# Editing a nanobody against a DUF86 domain-containing protein

The target, a DUF86 domain-containing protein from the Parcubacteria group: MIFHSMDPELKRKIQRLQGYFNDLSPYLDMDTDALLGNKEKLASMERFFQLMADEAFDTNSAIAYELGNEIPESNRSTFIVLSDLGVLERNFAEKIAGSAGVRNAIIHDYEKLQKKKLIEDIKKFVELYKEYIKILINRFVQEK

The starting nanobody, numbered sequentially along its chain: EVQLVESGGGLVQAGGSLRLSCVASGITSLFFNMAWYRQPPGNERDWVATINPRRALYADSVKGRFTVSRDNAKNTLYLQMNSLEPEDTATYYCWDRWLSIWGQGTLVTVSS

The predicted pose of the binder on its target:
């Protein structure tokens, strides 16, 4: 049985994910201390992480609706629903779902007392997002 | 399979210039995301510069002296190094972020 999984709208969402990942990635190479000392670059890192995470939540919701006619209840649950639908491995989904908490901290955190931890968390989650994007490309973009 | 091969290293006097190349063979990512790192003798690899389709970013130690660029048609990453200092002595590596692969490295020695 030949399965065609290319959806033009889903492909565009995945391409935006790749774009935001690329926009974020130069800041991943900077030392944490260098980022802490540069407000503009730190703000850019935070902004691109937020954009990437939000696009992932939207992409997950689109997949969840298309595959299972489900509407996830929260940004975190969008990853868990993909695990239930067999798109993501369960332990991986639970790990990457924590990125919703980091995204919320970026939006609501006026204090910079935890900037070092935020940078470290972003760097860790970005590695999960790289794998997540590869999984989506393999499942939904590559021709069969 | 994709391989990255650096070249252009060598011995150069302080104040001099050198251009490094990194040629990718095989299928590479459409959304390239590549970097130069260097490993001074006896030390860990240090980030030098990163480039993607939209911009380049540099370590403070090389900003204004080094320029990273890419020739998409030749699938080649470049590092133009000007105003070289003895502290720039290192093995230079290119790296592809999406594929998580390193080149073999090219040695740059800057003499005083």
């Amino acid at each position: 049985m030949i399965f065609h999984s290319m959806d033009p709208e889903l492909k565009r969402k995945i391409q935006r994910l790749q774009g935001y990942f690329n926009d974020l990635s130069p800041y991943l190479d900077m030392d944490t201390d260098a980022l802490l000392g540069n407000k503009e670059k730190l703000a850019s890192m935070e902004r691109f992480f937020q954009l990437m995470a939000d696009e992932a939540f939207d992409t997950n919701s689109a997949i969840a609706y298309e595959l299972g006619n489900e509407i996830p209840e929260s940004n975190r649950s969008t990853f868990i629903v993909l695990s239930d639908l067999g798109v993501l491995e369960r332990n991986f989904a639970e790990k990457i779902a924590g990125s919703a908490g980091v995204r919320n901290a970026i939006i609501h955190d006026y204090e910079k007392l935890q900037k070092k931890k935020l940078i470290e968390d972003i760097k860790k989650f970005v590695e999960l997002y790289k794998e997540y994007i590869k999984i989506l490309i393999n499942r939904f973009v590559q021709e069969k | 399979e994709v391989q990255l091969v650096e070249s252009g290293g060598g011995l150069v006097q302080a104040g001099g210039s050198l251009r490094l190349s990194c040629v990718a063979s095989g299928i590479t990512s459409l959304f390239f995301n590549m970097a130069w790192y260097r490993q001074p003798p006896g030390n860990e690899r240090d980030w030098v510069a990163t480039i993607n389709p939209r911009r380049a970013l540099y370590a403070d130690s090389v900003k204004g002296r080094f320029t990273v660029s890419r020739d998409n048609a030749k699938n080649t990453l470049y590092l133009q190094m000007n105003s070289l200092e003895p502290e720039d002595t290192a093995t230079y590596y290119c790296w592809d972020r999406w594929l998580s692969i390193w080149g073999q490295g090219t040695l740059v020695t800057v003499s005083s």

Every structure and outcome here comes from computation, not from measurement.

## S to I at position 100

If S to I at position 100 went into the binder, would the predicted complex be more or less stable? Much less stable. In the parent (the best design so far, here the starting one), this CDR3 serine hydrogen bonds to target K130. Isoleucine cannot make that side-chain bond, and its branched bulk may fit poorly. The variant has no reliable placement on the target, and the parent stays.

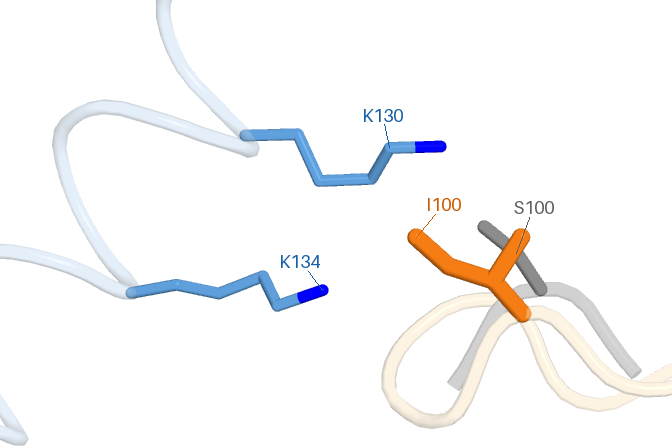
S to I at position 100 near target K130 and K134, with the old side chain gray, the new one orange and target residues blue. Throughout, dashed lines are the polar contacts of just the one model drawn; a bond that most other predictions lack is treated as absent in the text.

## L to F at position 57

Is L to F at position 57 harmful or helpful to the modelled complex? Neither; it is roughly neutral. The CDR2 leucine lies against target P26, Y27 and M30, while phenylalanine keeps only P26. Binder P53 gains contact with target N22, and binder R55 loses its hydrogen bond to the backbone of target D23. Another hydrophobic side chain seems acceptable here, but the parent keeps leucine.

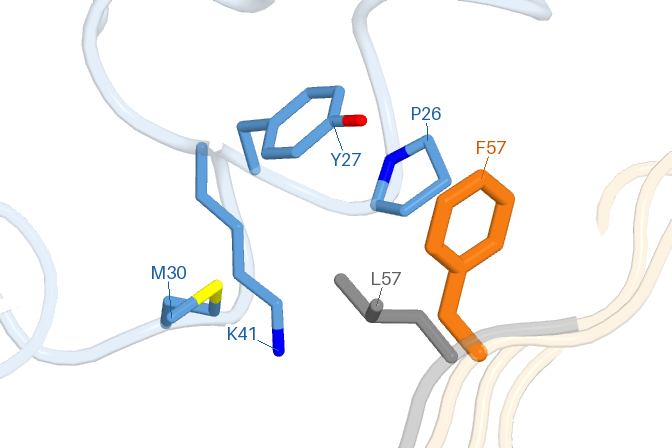
L to F at position 57, with target P26, Y27, M30 and K41.

## N to F at position 33

Is predicted binding preserved, improved or reduced following N to F at position 33? Sharply reduced. The CDR1 asparagine hydrogen bonds to N22 and S25 on a target helix. A large aromatic ring probably has no room so close to that helix, and no dependable complex emerges. The edit is dropped.

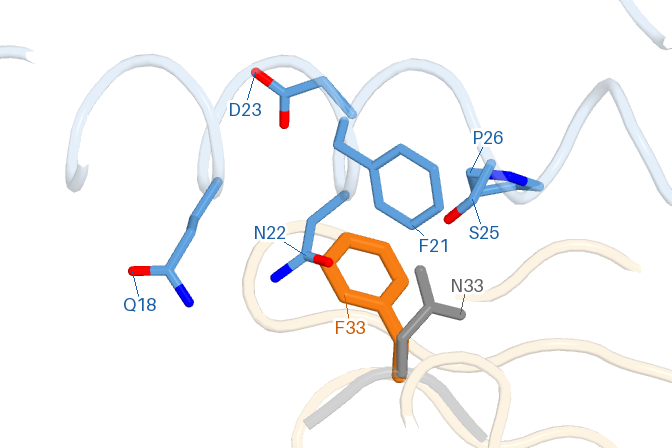
N to F at position 33, laid onto the parent's pose, near target F21, N22, S25 and P26.

## R to A at position 97

In which direction does R to A at position 97 push predicted binding? Steeply downward. This CDR3 arginine rests against target F21 and S25, hydrogen bonds to the S25 backbone and forms a salt bridge with target D29. Its own backbone bonds to target K130. Alanine has neither the reach nor the charge, which likely explains why the binder finds no settled position. Arginine stays.

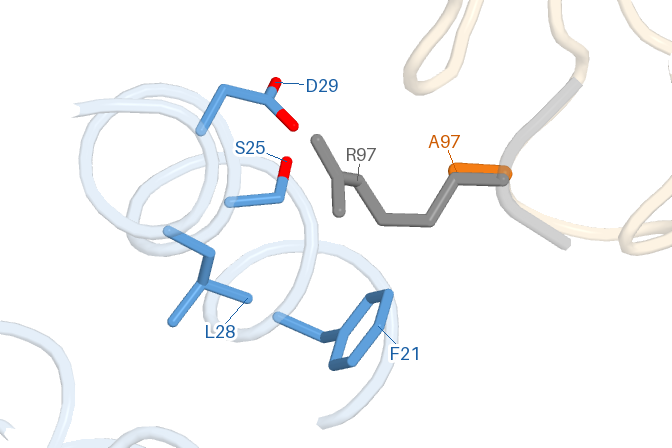
R to A at position 97, laid onto the parent's pose, with target F21, S25, L28 and D29.

## R to N at position 54 and S to N at position 100

Do R to N at position 54 and S to N at position 100 improve or worsen predicted binding? Neither; the pair looks neutral. In CDR2, the salt bridge from position 54 to target D23 becomes a hydrogen bond. Binder N100 only grazes target K130, and binder W98 loses contact with target Q18. Neither the salt bridge nor the serine's bond appears essential, though the edits' separate effects are unknown. The parent is unchanged.

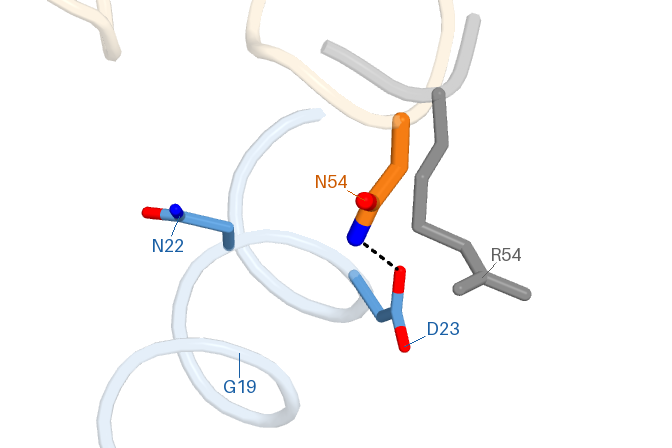
R to N at position 54, with target G19, N22 and D23.

## T to F at position 50

Would swapping the parent for the design with T to F at position 50 improve our predicted hit? No, it is a major setback. The CDR2 threonine sits against target P26 and hydrogen bonds to target D29, a double role suited to a small side chain with a hydroxyl. Phenylalanine removes the hydroxyl and probably crowds the site, leaving the binding arrangement uncertain. Threonine is kept.

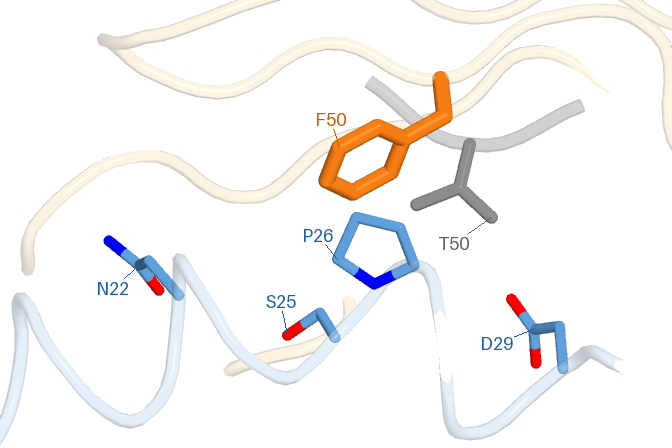
T to F at position 50, with target N22, S25, P26 and D29.

## R to L at position 54 and S to G at position 100

With R to L at position 54 and S to G at position 100, would the modelled complex be more or less stable? About equally stable. Binder L54 leans on target D23 without a salt bridge, and binder G100 scarcely reaches target K130. The serine's bond again looks dispensable, so isoleucine's trouble there more likely came from its shape or hydrophobic bulk. Neither edit is carried forward.

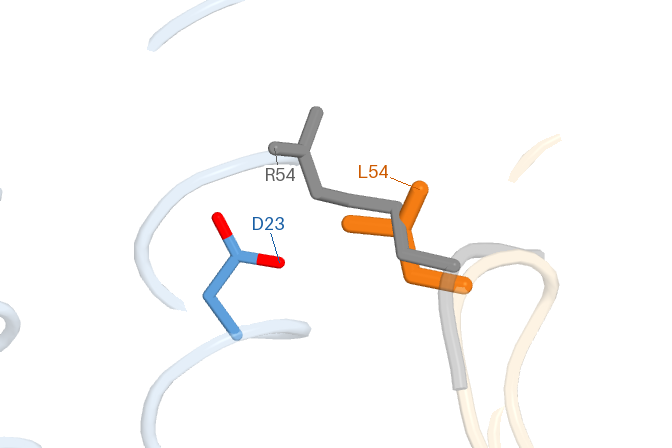
R to L at position 54, beside target D23.

## R to S at position 97

Is R to S at position 97 harmful or helpful to the predicted complex? Very harmful. Serine can form hydrogen bonds, but it is uncharged and probably too short to replace arginine's packing on target F21 or its link to target D29. As with alanine, the binder cannot be placed with confidence, suggesting that polarity alone is not enough. The parent stands.

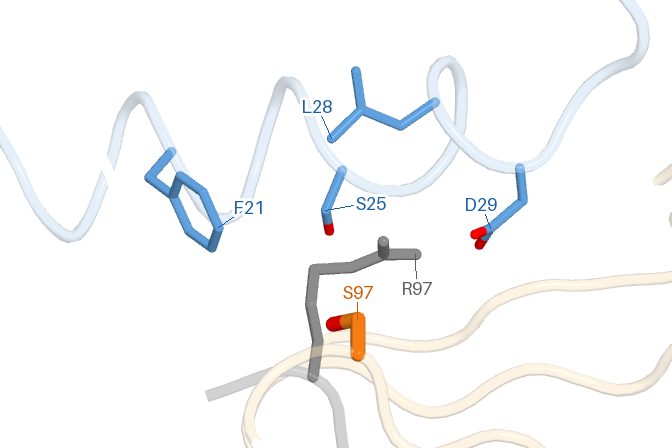
R to S at position 97, with target F21, S25, L28 and D29.

## L to R at position 57

Is predicted binding preserved, improved or reduced following L to R at position 57? Greatly reduced. Leucine covers the largely nonpolar patch of target P26, Y27 and M30, and the arginine variant yields no trustworthy complex. Since phenylalanine is tolerated, the likely problem is placing a charge on that patch. Leucine remains.

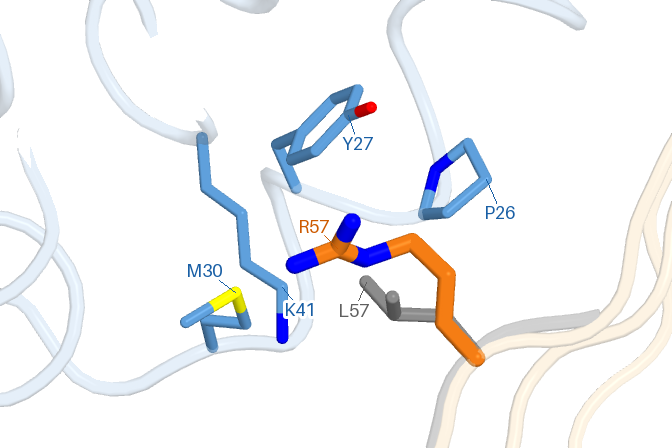
L to R at position 57, laid onto the parent's pose, with target P26, Y27, M30 and K41.

## R to K at position 54

In which direction does R to K at position 54 push predicted binding? Upward. Lysine keeps the salt bridge to target D23 and also packs against that residue. Elsewhere, binder R97 gains a salt bridge to target E127, binder W98 reaches target I137, and binder N33 trades its hydrogen bond with target S25 for packing. Hydrogen bonds from binder R55 to the target D23 backbone and from binder W98 to target N22 disappear. The benefit may come from this wider resettling as much as from the lysine itself. This design becomes the parent.

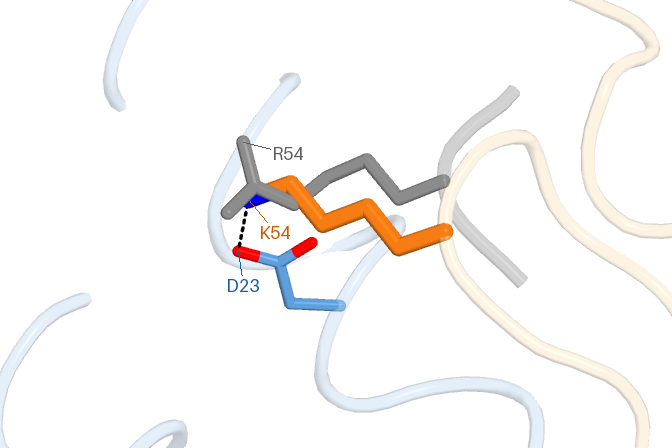
R to K at position 54, beside target D23.

## N to L at position 33

Does N to L at position 33 improve or worsen predicted binding? It worsens it severely. In the current parent, the asparagine hydrogen bonds to target N22 and fits against both N22 and S25. Leucine is of broadly similar size, but its nonpolar fork may be awkward in this close, polar spot. No convincing complex forms, and the edit is discarded.

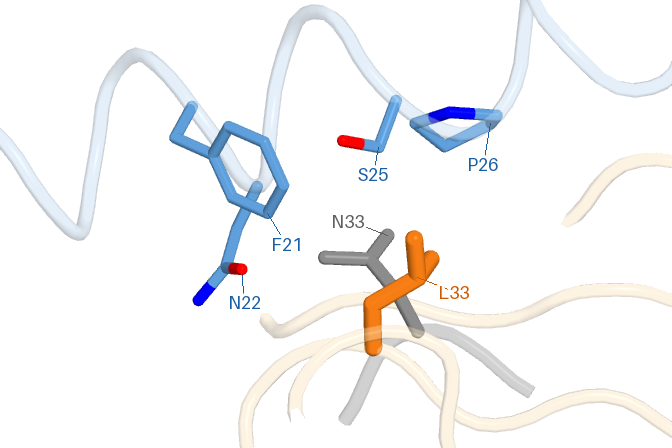
N to L at position 33, with target F21, N22, S25 and P26.

## L to E at position 57

Would the design with L to E at position 57 improve our predicted hit against the target? No, it is a large step back. Leucine now touches target P26, Y27 and K41. Glutamate could in principle pair with that lysine, yet the variant has no well-defined placement. With both charges faring badly, hydrophobic cover for target P26 and Y27 seems to be what matters. The parent is retained.

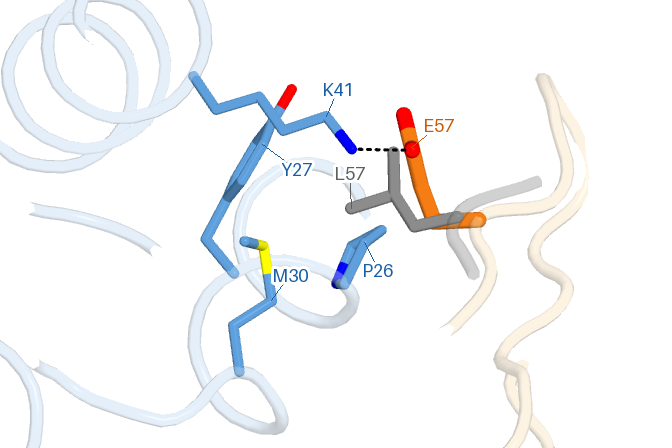
L to E at position 57, with target P26, Y27, M30 and K41.

## N to E at position 33

If N to E at position 33 went into the binder, would the predicted complex be more or less stable? Far less stable. Glutamate is longer than the asparagine lying against target N22 and S25, and it would bring a negative charge near target D29. Crowding or repulsion could explain why its position on the target is left in doubt. The edit is not kept.

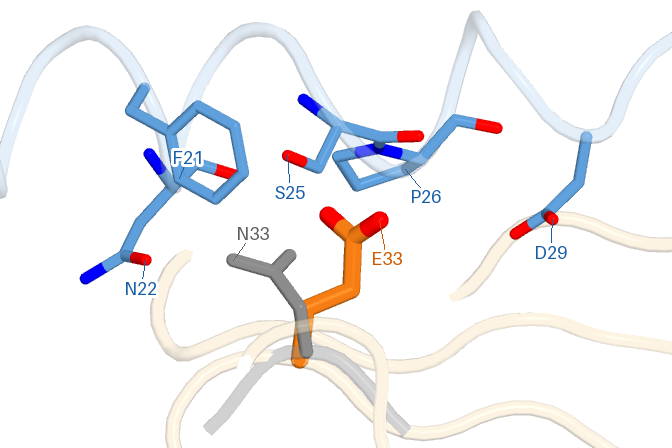
N to E at position 33, laid onto the parent's pose, with target F21, N22, S25, P26 and D29.

## N to A at position 33

Is N to A at position 33 harmful or helpful to the modelled complex? Helpful. Alanine gives up asparagine's side-chain contacts with target N22 and S25, but hydrogen bonds to N22 through its backbone. Neighboring binder F32 gains contact with target Q18. Set beside phenylalanine, leucine and glutamate, this suggests that space is the main constraint, with a small residue letting CDR1 settle against the helix. This design is the new parent.

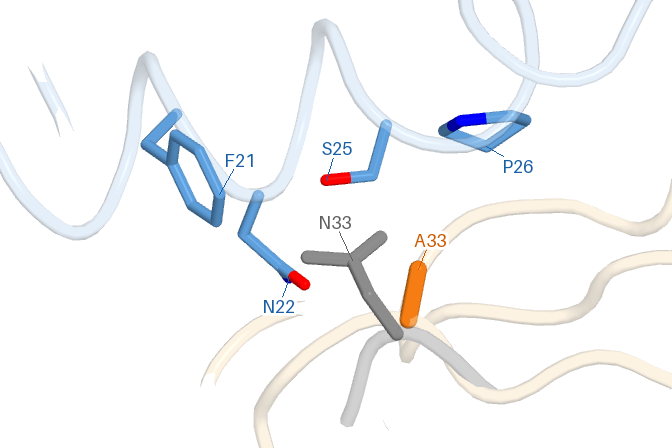
N to A at position 33, with target F21, N22, S25 and P26.

## N to V at position 52

Is predicted binding preserved, improved or reduced following N to V at position 52? Preserved. The CDR2 asparagine hydrogen bonds to the backbone of target N22 and touches target P26, whereas valine packs against both. Binder F31 also gains packing on target N22. Binder K54 lets go of target D23, and binder R55 takes over with a salt bridge and a bond to the D23 backbone. These exchanges appear to balance, and the parent keeps asparagine.

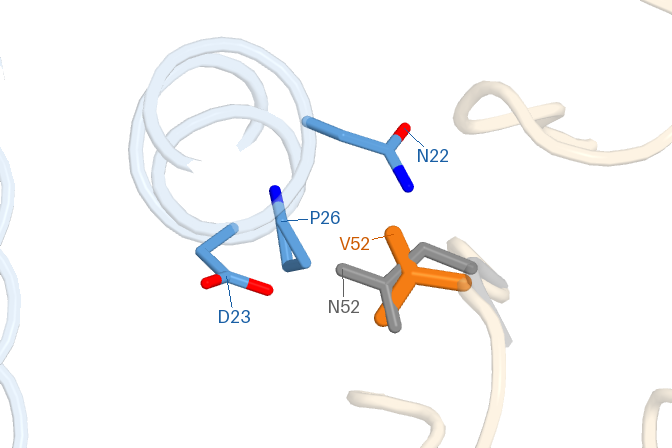
N to V at position 52, with target N22, D23 and P26.

## F to L at position 31 and S to A at position 100

In which direction do F to L at position 31 and S to A at position 100 push predicted binding? Downward. In CDR1, the backbone of F31 bonds to target N22, while L31 makes no lasting contact with the target. Binder A100 only brushes target K130, losing the serine's hydrogen bond, and binder N52 slips off target P26. Earlier tolerance at position 100 casts suspicion on position 31, but neither edit is tested alone. Both are dropped.

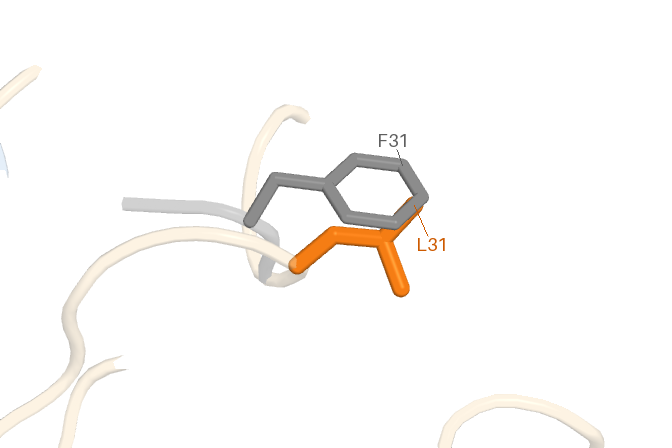
F to L at position 31, with no target residue close enough to be drawn.

## W to F at position 95 and W to T at position 98

Do W to F at position 95 and W to T at position 98 improve or worsen predicted binding? They worsen it greatly. In CDR3, W95 has only a glancing contact with target D29. W98 spreads across target F21, K130, I133, K134 and I137, and its backbone bonds to K134. Threonine cannot cover that surface, a plausible reason why no credible complex is found, although the edit at position 95 may contribute. Both tryptophans stay.

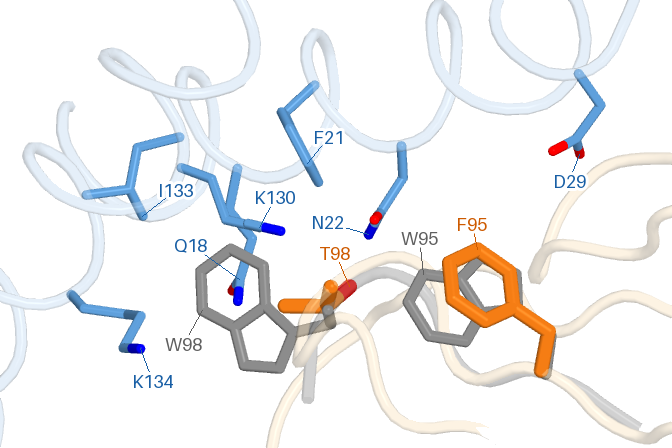
W to T at position 98 and W to F at position 95, with target Q18, F21, N22, D29, K130, I133 and K134.

## F to N at position 32 and R to V at position 55

Would swapping the parent for the design with F to N at position 32 and R to V at position 55 improve our predicted hit? Yes, it is an improvement. In CDR1, F32 lies against target Q18, F21 and N22, whereas N32 hardly touches N22. Binder W98 regains contact with target Q18. In CDR2, the hydrogen bond from R55 to target Y27 gives way to valine packing on target P26. Valine may suit the nonpolar proline ring, and a smaller residue at position 32 may free room for W98, but neither edit can be credited separately. Both are carried forward.

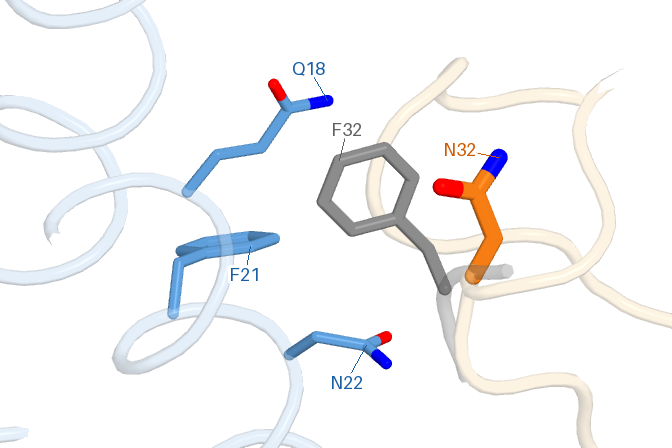
F to N at position 32, with target Q18, F21 and N22.

## What the predictions favor

The best design overall carries F to N at position 32, N to A at position 33, R to K at position 54 and R to V at position 55. It has a confidently modelled interface and is predicted to bind far better than the starting nanobody.

Its sequence: EVQLVESGGGLVQAGGSLRLSCVASGITSLFNAMAWYRQPPGNERDWVATINPKVALYADSVKGRFTVSRDNAKNTLYLQMNSLEPEDTATYYCWDRWLSIWGQGTLVTVSS

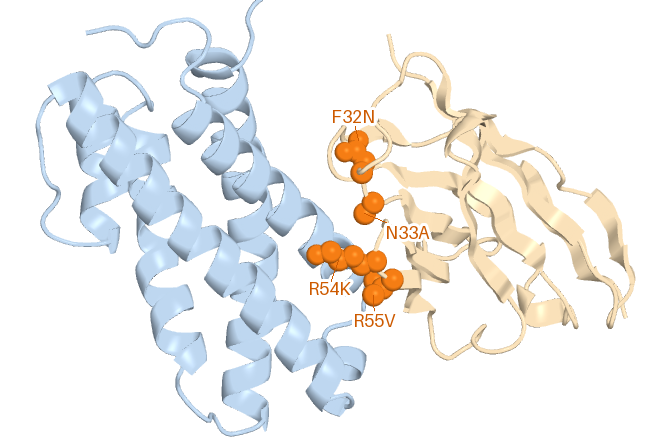
The whole final complex, with the target pale blue, the binder pale orange and the side chains that differ from the start as orange spheres.

The predictions favor two anchors in the binder's CDR3. One is a long, positive side chain at position 97, where arginine packs against target F21 and L28 and pairs with target D29 and E127. The other is a broad aromatic at position 98, spanning target Q18, F21 and the helix face from K130 to I137, though its replacement is tested only alongside another edit.

Around target P26 and Y27, they favor hydrophobic cover from binder position 57, joined in the best design by V55. Target D29 takes hydrogen bonds from the binder's small T50 and its framework Y37, while framework W47 packs against target D29 and M30. Target N22 is held through the backbones of binder F31 and A33, with the tiny alanine preferred at position 33. Binder positions 52 and 54 are more forgiving, with lysine the best option tried opposite target D23.

The predictions argue against shortening binder R97, placing either charge at position 57, putting leucine, glutamate or phenylalanine at position 33, or adding an aromatic ring at position 50 or isoleucine at position 100.